# Shaping a minibinder against a DinB-like protein

The surface this binder covers, on a DinB-like domain-containing protein from Planctomycetota, combines histidine-rich helices, a pair of loops, and strands bearing leucine, glutamine and lysine. The binder is a helical miniprotein of 80 residues. All structures and binding outcomes here are computed by a predictive model, not measured in the laboratory.

Target: MSMMDFFLPEFDHEMRGTREILTRVPDRLLDWKAHESLHTIGWNASHLADTLSWVEVTLKETSFDIAPVDGPAHETPLLESTQAIVESFDKNLAESRQLFQAATDDDLQVAWTLLQGGKELFTQPRAALIKSLFINHMIHHRAFLISYLRMNDIECPGLYG

Starting binder: QKFSEEELLELFKEFSDDPEMLEFMVEEFLEIYDKNKDKGNSEEFFESIGKKFYAFFQFSDIDFEYFMKRFKEFLEKLEQ

Folding the sequences together gives this model.
Amino acid sequence: MSMMDFFLPEFDHEMRGTREILTRVPDRLLDWKAHESLHTIGWNASHLADTLSWVEVTLKETSFDIAPVDGPAHETPLLESTQAIVESFDKNLAESRQLFQAATDDDLQVAWTLLQGGKELFTQPRAALIKSLFINHMIHHRAFLISYLRMNDIECPGLYG
Amino acid sequence: QKFSEEELLELFKEFSDDPEMLEFMVEEFLEIYDKNKDKGNSEEFFESIGKKFYAFFQFSDIDFEYFMKRFKEFLEKLEQ
Repeated sequence: MSMMDFFLPEFDHEMRGTREILTRVPDRLLDWKAHESLHTIGWNASHLADTLSWVEVTLKETSFDIAPVDGPAHETPLLESTQAIVESFDKNLAESRQLFQAATDDDLQVAWTLLQGGKELFTQPRAALIKSLFINHMIHHRAFLISYLRMNDIECPGLYG
Repeated sequence: QKFSEEELLELFKEFSDDPEMLEFMVEEFLEIYDKNKDKGNSEEFFESIGKKFYAFFQFSDIDFEYFMKRFKEFLEKLEQ
């Protein structure tokens, strides 16, 4: 059993749940905040779609500089409608899945480094990053999104039962 | 200097409980402060802080704009 044979069923299951929640976001609530220190509903929804776009750099490169000295820092693109968010999510999901399916166990054991301005923030095997970023981190922000939607009386399914 | 290390640490504790991350934040702040001390312009210092800490907030629960607001308030208090 390859690492991807183990990972992909979990990824597919979680992405179906994430998509279900994204489709529930009303456009009128995209700018809503639970507290001024927290991200908006729209930011969390856009971030879920945008996070999947990192699969390519995770699998195709050995490092990424999130705020290079000579270029713009990475920023979550804030999409202006739920339709745009879901379309971006679906596109990034399809591309991500193709990349995951092509990844070998050897690919997943490669060390990957996040940089900021040329300085290392962390280095870990791709396999660990894939789990932490595309499962754990996405579930974390999805949980905020679900909570915020319920605070606004939007019905959300129980994703785990 | 216009601030105590205690004041700086209290600001960063609003954004992290991790001792290693707090040490990182203090070290990066002091580096930016040293590089900008001869310019005497809080706007340029503010921009440098934003640029340095932006990556931290791309995966943070805390909104980057809120961090910059709190940091701007910190700088304004130091100038009084």

Each trial mutates the running best, initially the starting binder, and is compared with it. Mutations made together share one outcome, so their separate effects can only be inferred.

## Trial 1: F59W/D61N/Y66F

Binder Phe59 nestles among target His47, Trp54, Ile66, Leu133 and His137. Binder Asp61 hydrogen-bonds to target His140, and binder Tyr66 rests against target Glu36 and Ser37. Changing all three is predicted to destabilize the complex. The model finds no reliable placement for the binder, so the cause cannot be traced to contacts.

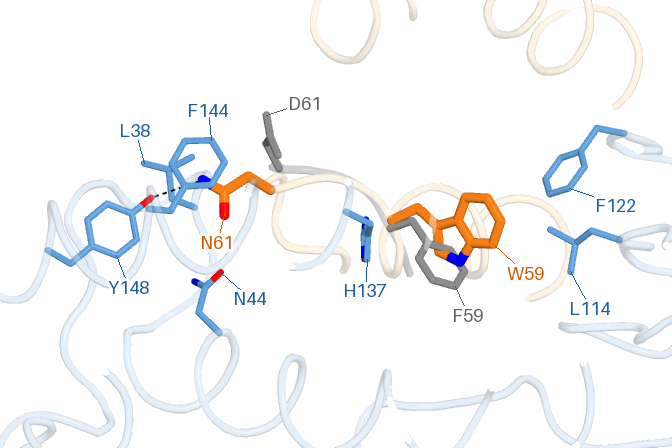
F59W/D61N near target Leu114, His137 and Phe144, with old side chains gray, new ones orange and target residues blue. The close-ups each come from a single predicted structure, whose polar contacts are dashed; the text follows the consensus of the predictions, so the two can differ.

## Trial 2: Y54T/D63P

Binder Tyr54 lies along target Ala73, His74 and Glu75, while binder Asp63 forms a salt bridge with target Lys33. The pair is expected to enhance affinity and becomes the running best.

Thr54 sits against target Ile66, Ala67 and Ala73, its backbone bonding to target Gln116, and Pro63 meets target Ser37, Leu38 and His39. Binder Lys51 now hydrogen-bonds to the backbone of target Pro68 and Gly71. The smaller threonine may let that target loop approach, while proline may stiffen the binder's own loop.

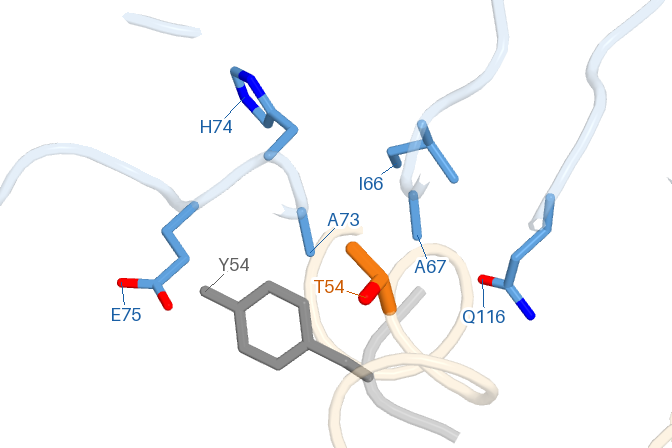
Y54T beside target Ile66, Ala67, Ala73 and Gln116.

## Trial 3: Q58N/S60H

Binder Gln58 contacts target Ile66 and His74 and hydrogen-bonds to target Thr76. The backbone of binder Ser60 bonds to target His39. This variant comes out behind in the prediction. His60 keeps the backbone bond, but Asn58 leaves target Ile66 and binder Lys51 releases its loop. Asparagine may be too short to span the site.

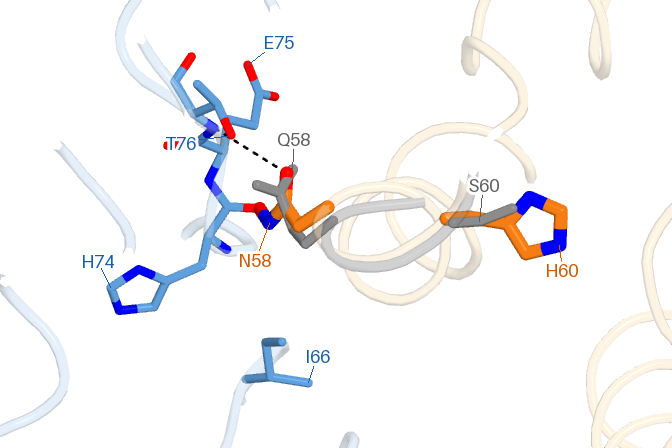
Q58N/S60H with target Ile66, His74, Glu75 and Thr76.

## Trial 4: E28D/F64K

Binder Glu28 pairs with target Lys119, whereas binder Phe64 has no persistent partner. Predicted affinity is essentially unchanged, and neither mutation is kept. Asp28 preserves the salt bridge and Lys64 adds one to target Glu75, perhaps offset by lost contacts from binder Gln58 and Ser60 to target His74 and His39.

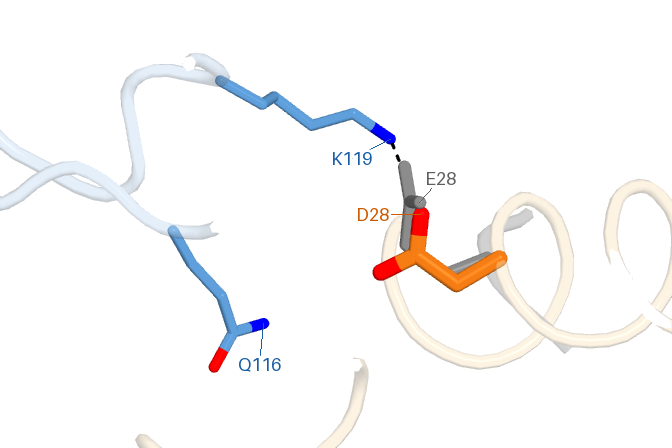
E28D near target Gln116 and Lys119.

## Trial 5: F24M/A55Y/Y66N

Binder Phe24 touches target Leu121, Ala55 touches target Ile66, and Tyr66 covers target Glu36 and Ser37. The mutations are expected to reduce affinity sharply. Met24 retains its contact and Tyr55 reaches additional hydrophobic residues, but binder Gln58 loses target Ile66 and Asn66 loses target Glu36. The added bulk at 55 may displace its neighbors.

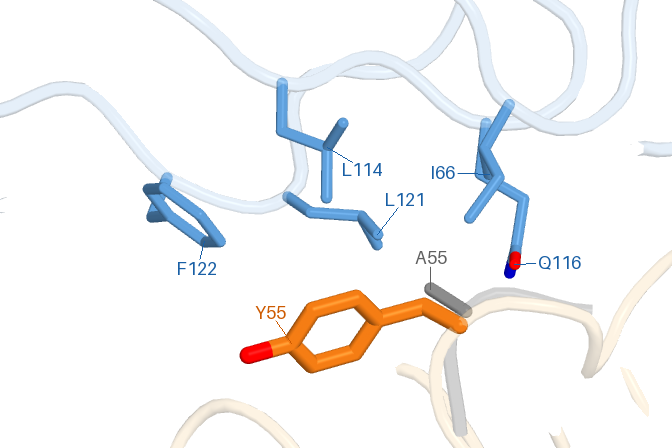
A55Y among target Ile66, Leu114, Leu121 and Phe122.

## Trial 6: K52Q/Y66T

Binder Lys52 bonds through its backbone to target Gln116 and lies near the like-charged target Lys119. Binder Tyr66 lies over target Glu36 and Ser37. The prediction puts this variant far behind.

Gln52 keeps the bond and removes the charge, and Thr66 hydrogen-bonds to the backbone of target Glu36. However, both Thr66 and binder Lys69 stop packing against that glutamate, suggesting that a new hydrogen bond cannot replace the ring's broad contact.

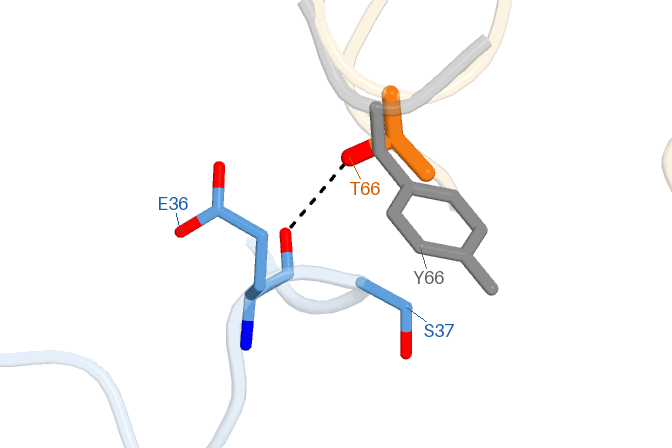
Y66T beside target Glu36 and Ser37.

## Trial 7: K51L/I62L/Y66H

Binder Lys51 bonds to target Pro68 and Gly71, Ile62 grazes target Ser37 and His39, and Tyr66 leans on target Glu36 and Ser37. Replacing them is predicted to destabilize the complex severely. No dependable binding geometry emerges, though leucine's side chain cannot donate the hydrogen bonds that lysine supplied.

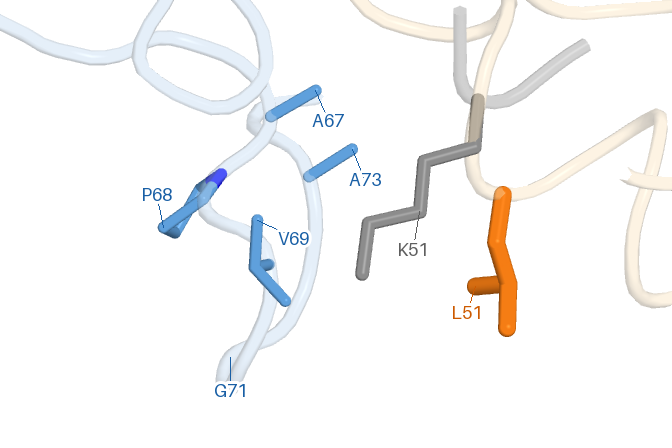
K51L at target Ala67, Pro68, Val69 and Gly71.

## Trial 8: K51R/F53Q/S60G

Binder Lys51 holds the loop around target Pro68, Phe53 only brushes target Gln116, and the Ser60 backbone bonds to target His39. Affinity is expected to fall. All three replacements preserve these contacts, which therefore explain little. Losing an aromatic side chain and adding a flexible glycine might loosen the binder itself.

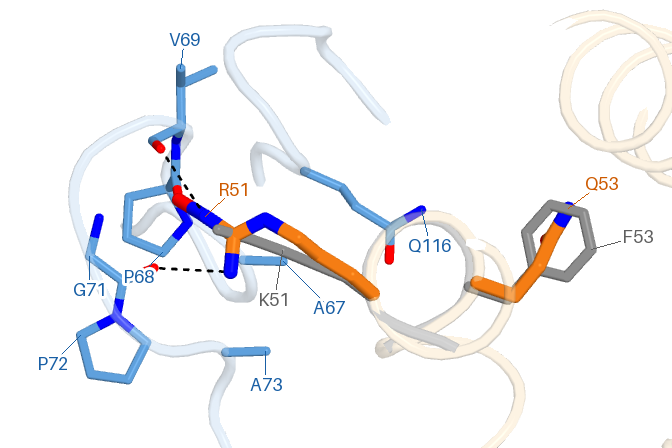
K51R/F53Q with target Ala67, Pro68, Gly71 and Gln116.

## Trial 9: K52R/Q58E/I62V

Binder Lys52 bonds to target Gln116, Gln58 bridges target Ile66, His74 and Thr76, and Ile62 skims target Ser37 and His39. Together the mutations are predicted to stabilize the complex, and all are carried forward.

Arg52 and Val62 behave like their predecessors. Glu58 retains target Ile66 and Thr76, packs against target Glu75 and Thr76, and gains a backbone bond to target His47. This closer fit may outweigh repulsion from nearby target Asp50.

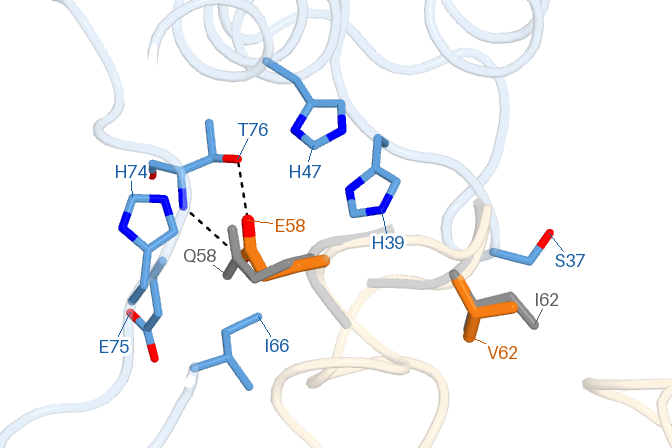
Q58E/I62V with target His39, His47, Ile66 and Thr76.

## Trial 10: F57M/F59L

Binder Phe57 lightly touches target His39 and Trp43, while Phe59 presses against target Trp54, Leu133 and His137. The changes are expected to reduce affinity. Met57 remains peripheral, and Leu59 makes only glancing contact with target Leu114 and His137. Leucine probably underfills a pocket suited to a phenyl ring.

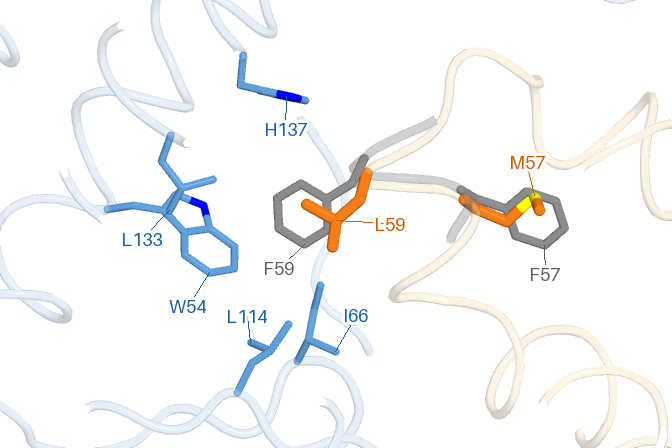
F57M/F59L with target Trp54, Leu114, Leu133 and His137.

## Trial 11: E58K/S60Y

Binder Glu58 bonds to target His47 and Thr76 close to target Asp50. Binder Ser60 now only grazes target His39 and His141. The variant falls behind in the prediction. Lys58 forms a salt bridge with target Asp50 but gives up both bonding partners, and Tyr60 finds no lasting contact. The hydrogen-bond network appears to matter more than matching the charge.

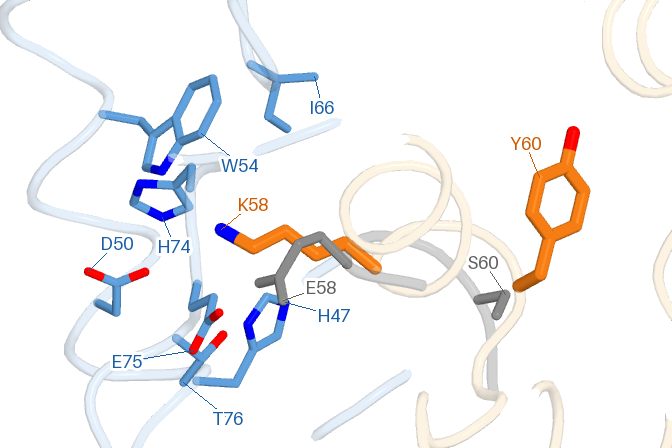
E58K/S60Y with target His47, Asp50, His74 and Thr76.

## Trial 12: E28L/A55S/D61N

Binder Glu28 pairs with target Lys119, the Ala55 backbone bonds to target Gln116, and Asp61 bonds to target His140. A large loss of affinity is predicted. All three polar links disappear, as does the hold of binder Lys51 on its loop. With damage so widespread, no single mutation can be blamed.

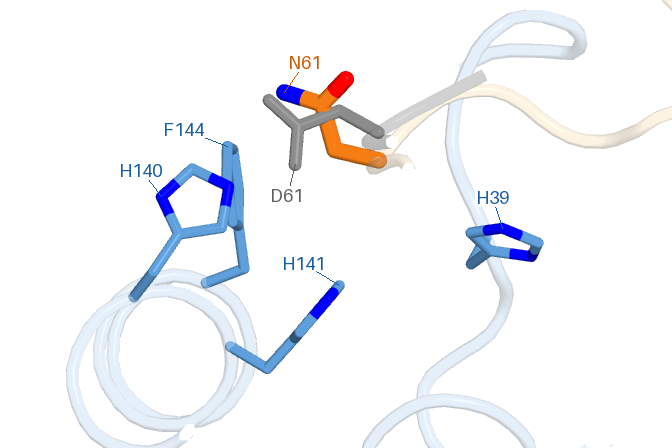
D61N near target His39, His140, His141 and Phe144.

## Trial 13: A55V/E58P

Binder Ala55 and Glu58 both contact target Ile66, and they bond to target Gln116 and Thr76, respectively. Mutating both is predicted to destabilize the complex greatly. Val55 shifts toward target Ala67, Pro58 retains only target Ile66, and binder Lys51 again detaches. Proline lacks glutamate's polar group and may also distort the helix.

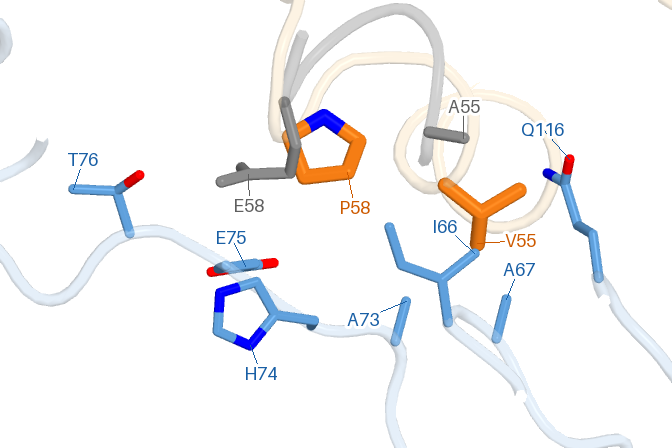
A55V/E58P with target Ile66, Ala67, Thr76 and Gln116.

## Trial 14: F53S/E58I/D61G

Binder Phe53 brushes target Gln116, Glu58 bonds to target His47 and Thr76, and Asp61 engages target His140 and Phe144. This combination comes out far behind in the prediction. Ser53 stays marginal, Ile58 packs without hydrogen bonding, and Gly61 trades its partners for a backbone bond to target His39. Nonpolar contact seems a poor substitute for the lost polar anchors.

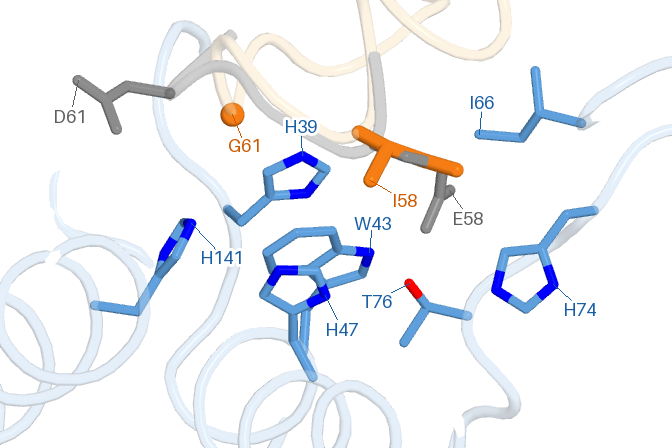
F53S/E58I/D61G, showing positions 58 and 61 with target His39, His47, Ile66 and Thr76.

## Trial 15: T54H/Y66Q

Binder Thr54 fits against target Ile66 and Ala73, and Tyr66 against target Glu36 and Ser37. The pair is expected to reduce affinity markedly. Gln66 keeps only target Ser37. His54 contacts target Glu75, as the original tyrosine did, and binder Lys51 loses its loop, supporting the idea that a ring at 54 obstructs it.

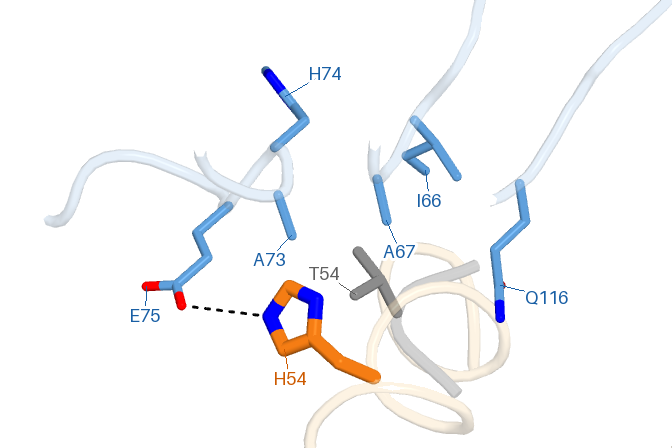
T54H near target Ile66, Ala73 and Glu75.

## Trial 16: F64K/F71L

Neither binder Phe64 nor Phe71 makes sustained contact with the target. Their replacement is predicted to stabilize the complex, giving a new running best.

Lys64 forms a salt bridge with target Glu75, while Leu71 stays off the interface. Unlike in trial 4, no other contacts are lost. The bridge is a plausible source of the gain, although Leu71 could contribute through the binder's fold.

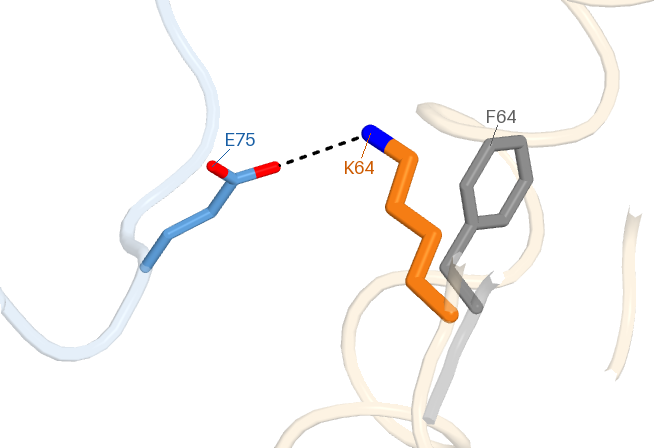
F64K beside target Glu75.

## Trial 17: E28L/Y66A

Binder Glu28 pairs with target Lys119, and Tyr66 rests on target Glu36 and Ser37. Here affinity is expected to drop. Leu28 cannot form the salt bridge, and Ala66 scarcely reaches the loop. Either loss could account for the result.

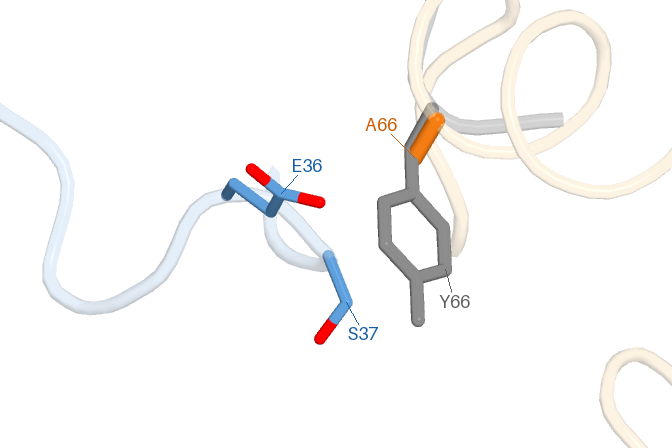
Y66A beside target Glu36 and Ser37.

## Trial 18: E28D/L30M

Binder Glu28 forms its salt bridge with target Lys119, while Leu30 has no regular target contact. The prediction is about level, and the running best stands. Asp28 maintains the bridge and Met30 remains uninvolved, suggesting that charge matters more than length at 28.

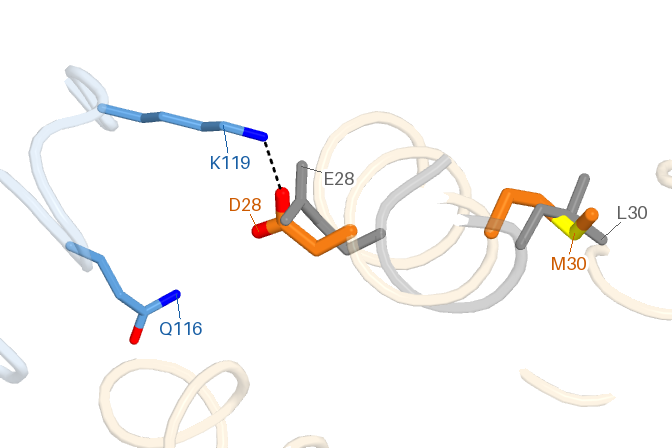
E28D/L30M with target Gln116 and Lys119.

## The final design

The best design overall comes from trial 16 and carries K52R/Y54T/Q58E/I62V/D63P/F64K/F71L. It comes out far ahead of the starting binder in the prediction, with a confidently modelled interface.

Final binder: QKFSEEELLELFKEFSDDPEMLEFMVEEFLEIYDKNKDKGNSEEFFESIGKRFTAFFEFSDVPKEYFMKRLKEFLEKLEQ

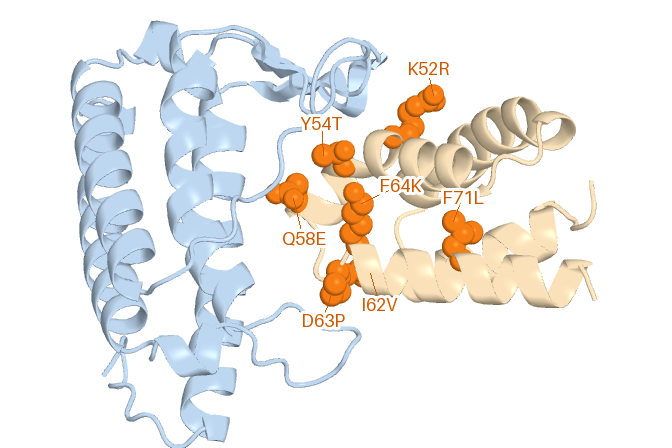
The final complex, with the target pale blue, the binder pale orange and the side chains that differ from the start as orange spheres.

## What this target wants

The predictions favor an interface centered on the binder's third helix. Phe59 fills the pocket at target Trp54 and Leu133, and small side chains at 54 and 55, threonine and alanine, fit against target Ile66. Position 51 suits a long hydrogen-bond donor that reaches the backbone around target Pro68. Position 58 suits glutamate, which bonds to target Thr76 and His47.

Beyond that helix, the favored design places Asp61 at target His140, and Pro63 and Tyr66 against the loop around target Ser37. Salt bridges complete the interface: acidic binder residues 28 and 31 meet target Lys119, binder Glu65 meets target Lys33, and binder Lys64 and Lys69 meet target Glu75 and Glu36.

Although every trial combined mutations, the predictions argue against rings at 54, anything larger than alanine at 55, and short, nonpolar or positive replacements at 58. They also disfavor removing the acids at 28 and 61 or replacing Phe59 or Tyr66. A new contact tends to help only when the existing anchors stay in place.